Sequence changes in an antibody Fv against an Actinomycetota single-stranded DNA-binding protein

The target is a single-stranded DNA-binding protein from Actinomycetota.

Target sequence: MAATKNAVKKSEQLEEEVDYSLNDLLLRGRVSAPATTKELPSGDKVVEFRLIVTRAEREGVDTLDIAAWSAKIRKVALTLEGDEWIEVSGSIHRRFWQSPTGVASRWQIEAAEIVRL

Starting Fv, numbered sequentially along each chain: VH: DVQLQESGPSLVKPSQTLSLTCSVTGDTEKIKVWSWIRKFPGNRLEYMGYVYESGRARYNPSLKSRISITRDTSKNQYYLDLNSVTTEDTATYYCANRDGDYWGQGTLVTVSA VL: DIVLTQSPATLSVTPGNSVSLSCRASQSVRQFLHWYQQKSHESPRLLIKYANKLESGIPSRFSGSGSGTDFTLSINSVETEDFGMYFCQQGFGISYTFGGGTKLEIK

Predicted complex (target, then binder):
């Protein structure tokens, strides 16, 4: 009868097949430094900070770029202080831009939730 | 101070969906993540999952195909749906905040034919 | 998933004596190990967060120690109100788990 699990749904659509994409991540780490606000040419605002995460299976840390786009999450992000421990739920995206040495890119995590630990 | 209360049926038949509500009152502004936990006969606890204000949820892998945790922030209510129950789902069900500071009283749900 | 093994399963003690309860994780949970008490017919009560941080309102005879994979809950001079079940819980993974519990009972 009905499929289980977020269920493979059977569609009688002409061409569309099941999209198995998932972009969902959870991080815990400490804030490197207070967040900064950036205004884009479009007028959109983003709040950015870095999250330091210890590697579980290797030496060293990952310093991860976190962006807050929604007004709710930007407001929380602006209250964060360096060395504060938080949990971030969200998605990861690659941004591209032109630099003096050619096209550059970086991965940036878009925060959907920020929770203090 | 925060108060939680579970409500829903105390008896569910096998193959049906168990649906519970957690009603929350008090100063909830600092609480961002809400959980469901159950206690089986024999004093074993199982963390079922949790949900953020955004509606994003994380589930125990053993329940992943059958569980849904949702919320209605306008009503300060959090919901558990567990599909296709069997007698092995008989347990006392608790809602709590994920930090573990606040717990409901628990509600016994018996799954029986 | 991260399995938490508690020992002993049952611990009998005379009030006034001290006890230690063990929790061992199948992999490191760093400091994300919490301790709960549950008495008969009550909801779980958080005692200790992050291995060693005593929660407000919990008597100072309770203390926690450990990190990584080996954790201990200590109760100095057990009182009659302390009898019941004790659970460890890891909050490190995406999916949280409880240990199987230790029953603390009167000797």
């Amino acid at each position: 009868m009905a499929a289980t699990k977020n269920a493979v749904k059977k569609s009688e659509q002409l061409e569309e097949e099941v999209d198995y994409s998932l972009n969902d991540l959870l991080l815990r780490g400490r804030v490197s430094a207070p967040a900064t606000t950036k205004e884009l040419p479009s007028g959109d605002k983003v709040v950015e900070f870095r999250l330091i995460v210890t590697r579980a299976e290797r030496e060293g840390v990952d310093t991860l770029d976190i962006a807050a786009w929604s007004a709710k999450i930007r407001k929380v992000a602006l209250t964060l202080e360096g060395d504060e421990w938080i949990e971030v739920s969200g998605s990861i995206h690659r941004r591209f831009w032109q630099s003096p040495t050619g096209v550059a890119s970086r991965w940036q995590i878009e925060a959907a939730e920020i929770v203090r630990l | 101070d925060v108060q939680l209360q579970e409500s829903g049926p105390s008896l569910v038949k096998p193959s049906q969906t168990l649906s519970l509500t957690c009603s929350v009152t008090g100063d909830t502004e600092k609480i961002k993540v809400w959980s469901w936990i159950r206690k089986f006969p024999g004093n074993r606890l199982e963390y079922m999952g949790y949900v953020y204000e955004s509606g994003r949820a994380r589930y125990n892998p053993s329940l992943k195909s059958r569980i849904s945790i949702t919320r209605d922030t306008s009503k300060n209510q959090y919901y558990l749906d567990l599909n296709s129950v069997t007698t092995e789902d008989t347990a006392t069900y608790y809602c709590a905040n994920r930090d573990g500071d606040y717990w409901g009283q628990g509600t016994l749900v018996t799954v029986s034919a | 998933d991260i399995v938490l093994t508690q020992s002993p399963a049952t611990l009998s003690v005379t009030p006034g004596n001290s006890v230690s309860l063990s929790c061992r994780a199948s992999q490191s949970v760093r400091q994300f190990l919490h301790w709960y008490q549950q008495k008969s017919h009550e909801s779980p009560r958080l005692l200790i967060k992050y291995a060693n941080k005593l929660e407000s309102g919990i008597p100072s005879r309770f203390s926690g120690s450990g990190s990584g994979t080996d954790f201990t809950l200590s109760i100095n001079s057990v009182e009659t109100e302390d009898f019941g079940m004790y659970f460890c819980q890891q909050g490190f993974g995406i999916s949280y788990t409880f240990g199987g519990g230790t029953k603390l009972e009167i000797k």

All structures and binding effects here are computed rather than measured, and may be mistaken.

(1) Heavy-chain S54→V + R58→S underperforms the starting design in silico. At the start, heavy-chain S54 hydrogen-bonds to target E113, while heavy-chain R58, also in CDR-H2, forms a salt bridge with target D24 and a hydrogen bond to the backbone of target L25. The variant cannot be placed reliably on the target. Valine lacks the hydroxyl and serine lacks the charge and reach, so either change could be responsible.

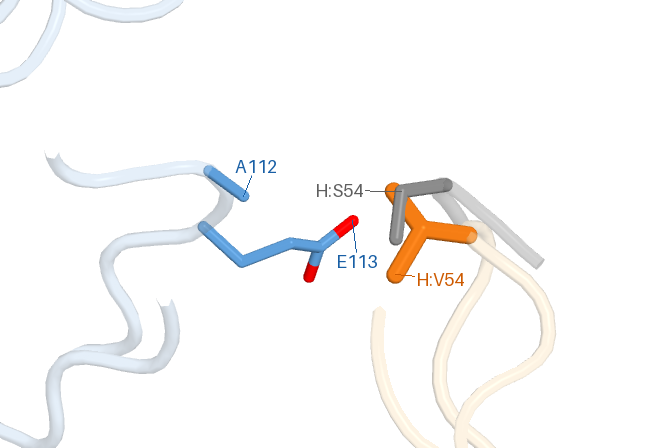
Heavy-chain S54→V beside target A112 and E113, with the old side chain in gray, the new one in orange and target residues in blue. Each close-up shows one of several predicted models, with close polar atoms joined by dashes; the text counts only contacts that most of the models share.

(2) Light-chain F92→Y gives stronger predicted binding and becomes the current lead. This CDR-L3 position hydrogen-bonds to target R28 through its backbone both before and after. The new contact lies elsewhere, a hydrogen bond from light-chain R30 to target T54, which suggests that the added hydroxyl acts indirectly, perhaps by adjusting the neighboring loop.

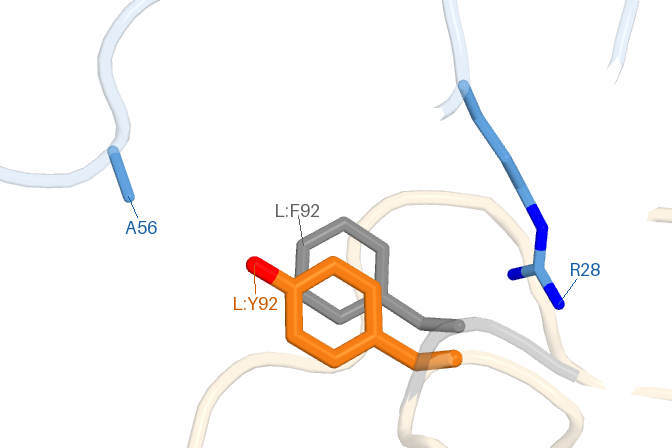
Light-chain F92→Y with target R28 and A56.

(3) Heavy-chain T28→S + light-chain Y92→F underperforms the current lead in silico. Heavy-chain position 28, in CDR-H1, makes no lasting target contact as either residue, and light-chain position 92 keeps its backbone bond. Given design 2, the return to phenylalanine is the likelier cause.

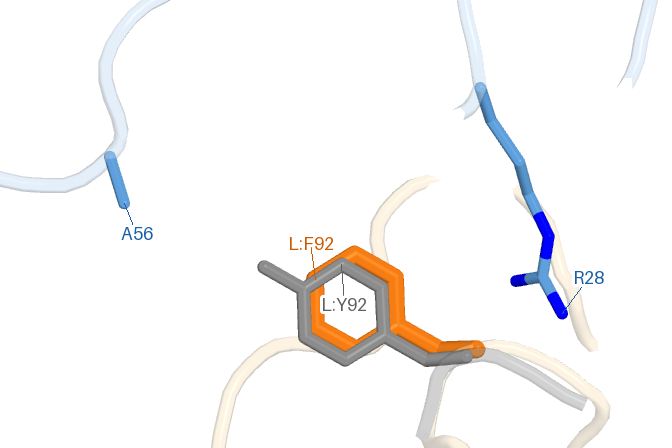
Light-chain Y92→F with target R28 and A56.

(4) With heavy-chain R58→Y + light-chain Y92→F, predicted binding is much weaker. In the current lead, heavy-chain R58 bonds to target D24, S89 and the L25 backbone. No dependable binding geometry emerges for the variant. Tyrosine cannot replace the salt bridge to aspartate, a loss that probably adds to the cost of the light-chain reversion.

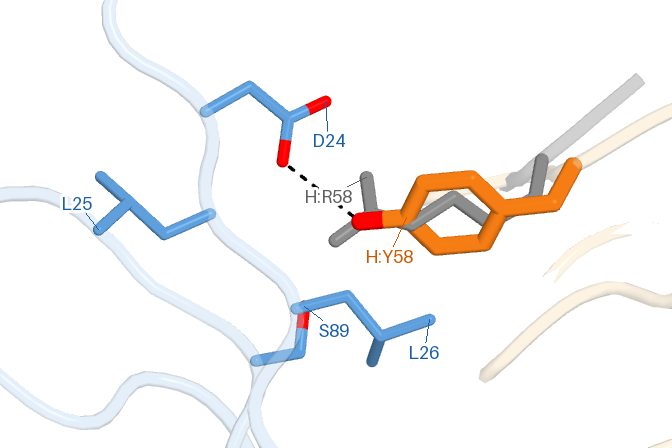
Heavy-chain R58→Y near target D24, L25, L26 and S89.

(5) Heavy-chain S54→Y + R56→Y weakens predicted binding. The serine hydrogen-bonds to target E113, and the arginine pairs with target D24, hydrogen-bonds to S89 and the G90 backbone, and lies against A112. Two aromatic rings may crowd this closely fitted CDR-H2 turn, although the variant's placement is too uncertain to show it.

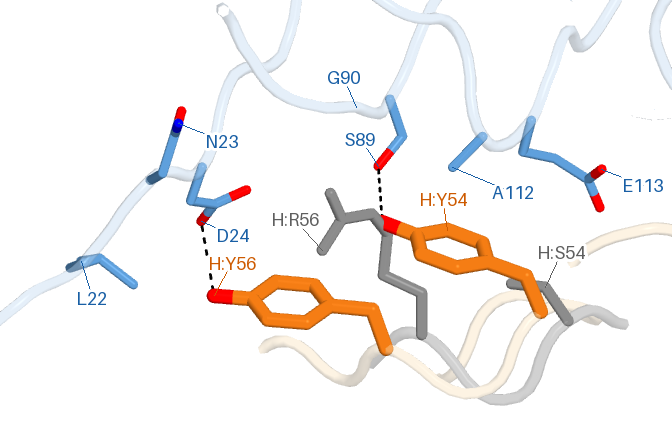
Heavy-chain S54→Y + R56→Y among target residues including D24, S89, G90, A112 and E113.

(6) Heavy-chain Y50→P + light-chain G93→L underperforms by a wide margin in silico. The original residues only graze target L26 and R28, respectively, so direct contacts explain little, and the variant has no well-defined position. Proline may distort the base of CDR-H2, or CDR-L3 may need the flexibility of glycine.

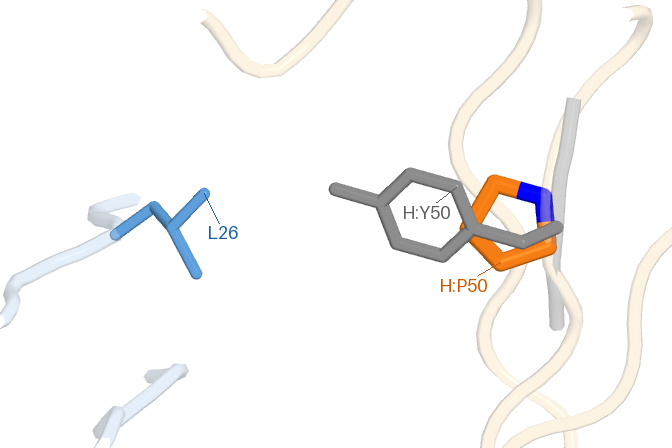
Heavy-chain Y50→P beside target L26.

(7) For heavy-chain Y52→R + light-chain Y50→W, predicted binding is far weaker. Heavy-chain Y52 in CDR-H2 hydrogen-bonds to target E87 and rests against S89, E113 and V115, whereas light-chain Y50 in CDR-L2 only brushes target L117. Losing the well-embedded heavy-chain ring is the more plausible cause, but there is no reliable model of the new contacts.

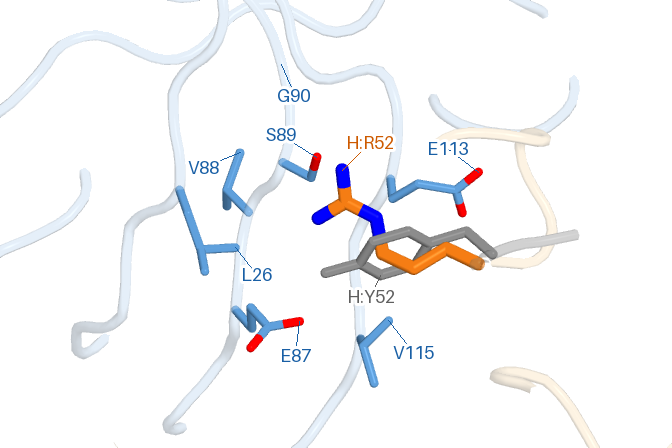
Heavy-chain Y52→R, superimposed on the earlier design's pose, with target residues including E87, S89, E113 and V115.

(8) Heavy-chain S54→A + R56→T greatly outperforms the current lead in silico, and both changes are kept. Heavy-chain A54 retains only the backbone hydrogen bond to target E113. Heavy-chain T56 gives up the arginine's contacts, including the salt bridge to target D24, and instead packs against target E113, bonding to it through both backbone and side chain. Heavy-chain G55 adds another backbone bond to that glutamate, and heavy-chain Y52 now packs against target E87. Smaller residues appear to let the turn close around target E113. This seemingly outweighs less favorable charges at target K72, which loses its salt bridge with heavy-chain E53 and now lies near heavy-chain R71.

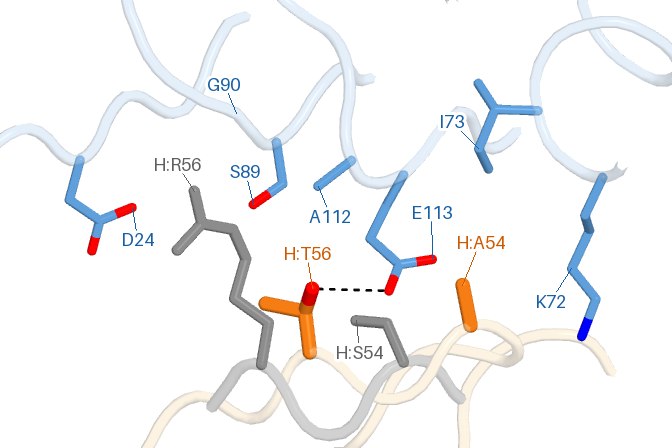
Heavy-chain S54→A + R56→T with target residues including D24, K72, S89 and E113.

(9) Light-chain G91→R + Y92→L leaves predicted binding weaker. Both positions keep their backbone bonds to target R28, but that residue loses its packing with light-chain F32 and its hydrogen bond with light-chain Y96. The bond from light-chain R30 to target T54 also disappears. An extra positive charge near the target arginine, or removal of the tyrosine, may unsettle this patch.

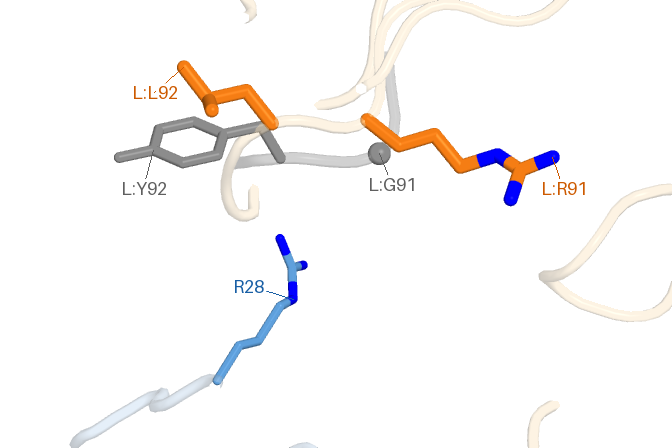
Light-chain G91→R + Y92→L beside target R28.

(10) Light-chain F32→W leaves predicted binding essentially unchanged and is not kept. The larger CDR-L1 ring still lies against target R28 and also reaches target L117, but the added contact brings no evident benefit.

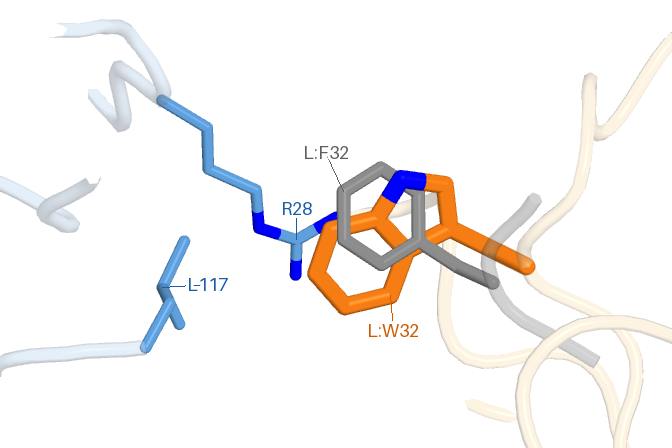
Light-chain F32→W with target R28 and L117.

(11) Heavy-chain E53→R + light-chain Y92→W markedly underperforms in silico. The glutamate in CDR-H2 makes only glancing contact with target K72 and E113, and the arginine only with E113. Light-chain W92 keeps the backbone bond to target R28. Heavy-chain Y52 stops packing against target E87, yet two like-charge approaches also vanish, so the contacts do not readily explain so large a drop.

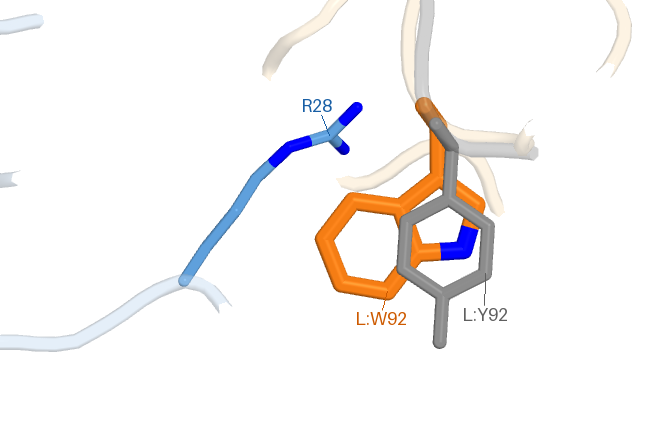
Light-chain Y92→W beside target R28.

(12) Light-chain I94→Q + Y96→L performs about as well as the current lead in silico and is not carried forward. In CDR-L3, glutamine lies against target L26 as isoleucine does, while leucine loses the tyrosine's hydrogen bond to target R28. That bond seems dispensable, unless the two changes offset each other.

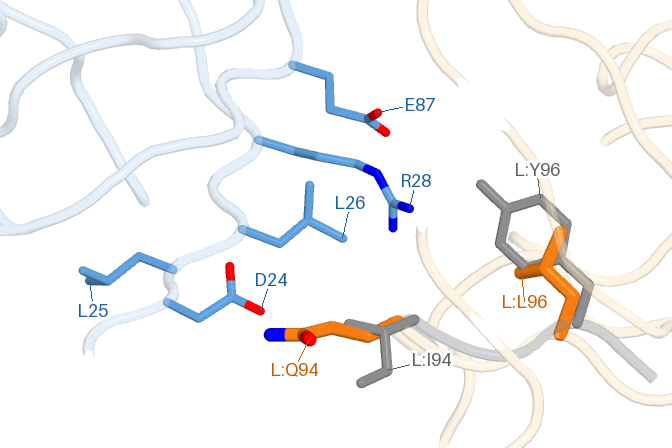
Light-chain I94→Q + Y96→L with target D24, L25, L26, R28 and E87.

(13) Heavy-chain Y52→L + light-chain F32→E makes predicted binding much weaker. Leucine cannot supply the tyrosine's hydrogen bond to target E87 or its flat packing surface, and glutamate removes the ring that rests on target R28. The variant yields no trustworthy complex. Any attraction between the new glutamate and the target arginine apparently fails to make up for losing both aromatics.

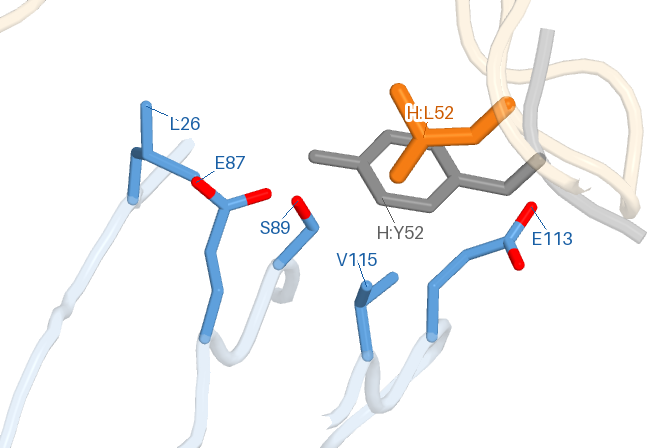
Heavy-chain Y52→L among target L26, E87, S89, E113 and V115.

(14) Heavy-chain E53→W + light-chain G91→W outperforms the current lead in silico and replaces it. Where the glutamate scarcely engages, heavy-chain W53 packs against K72, I73 and V76 of a target helix and hydrogen-bonds to the target I114 backbone. Light-chain W91 keeps its backbone bond to target R28 and adds packing against R28 and L117. Heavy-chain K32 gains contact with target V115, while light-chain Y96 loses its bond to target R28. Both rings plausibly help by covering unused nonpolar surface, though their contributions cannot be separated.

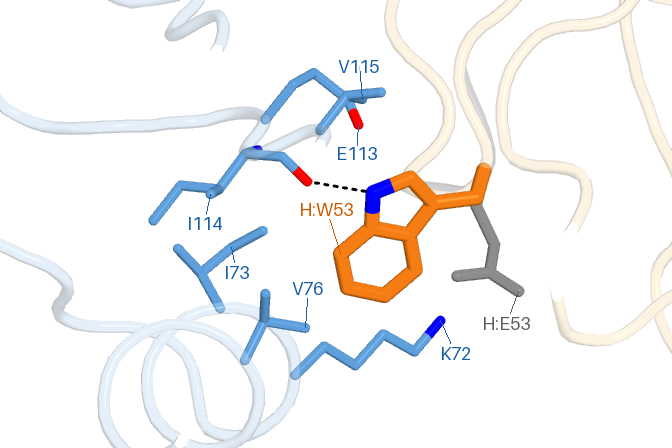
Heavy-chain E53→W with target residues including K72, I73, V76 and I114.

(15) With heavy-chain K32→Q + light-chain I94→S, predicted binding is stronger, and both changes are kept. The CDR-H1 glutamine preserves the packing against target V115 and adds a hydrogen bond to the target R116 backbone. Light-chain S94 hardly reaches target L26, and heavy-chain V33 loses contact with target V115. The new bond, well suited to a neutral amide, may outweigh the reduced packing.

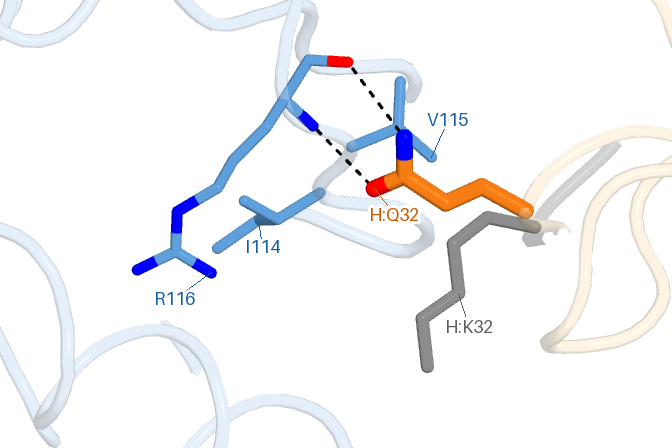
Heavy-chain K32→Q beside target I114, V115 and R116.

Design 15 is the best overall, with a confidently modelled interface and much stronger predicted binding than the start. It carries heavy-chain K32→Q + E53→W + S54→A + R56→T and light-chain G91→W + F92→Y + I94→S.

Final sequence: VH: DVQLQESGPSLVKPSQTLSLTCSVTGDTEKIQVWSWIRKFPGNRLEYMGYVYWAGTARYNPSLKSRISITRDTSKNQYYLDLNSVTTEDTATYYCANRDGDYWGQGTLVTVSA VL: DIVLTQSPATLSVTPGNSVSLSCRASQSVRQFLHWYQQKSHESPRLLIKYANKLESGIPSRFSGSGSGTDFTLSINSVETEDFGMYFCQQWYGSSYTFGGGTKLEIK

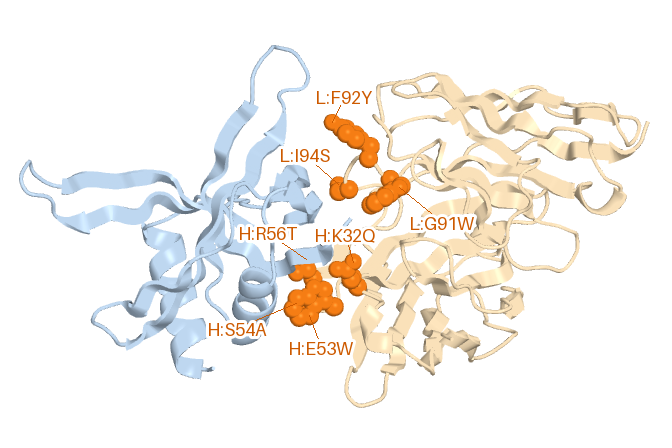
The final complex, with the target in pale blue, the binder in pale orange and side chains that differ from the start as orange spheres.

Against this target, the predictions favor an interface centered on CDR-H2. In the heavy chain, this means tyrosine at 52 for target E87, tryptophan at 53 for the target helix, a compact alanine-glycine-threonine turn at 54 to 56 for target E113, and arginine at 58 for target D24. Heavy-chain Q32 adds an amide for the target R116 backbone, and heavy-chain R98 a salt bridge with target E87. In the light chain, they favor aromatics at 32 and 91 against target R28 and tyrosine at 92, while 94 appears tolerant of polar residues. Although most of the evidence comes from paired changes, the predictions argue against replacing heavy-chain Y52 or R58, enlarging heavy-chain 54, placing arginine at heavy-chain 53 or light-chain 91, and constraining the backbone at heavy-chain 50 or light-chain 93.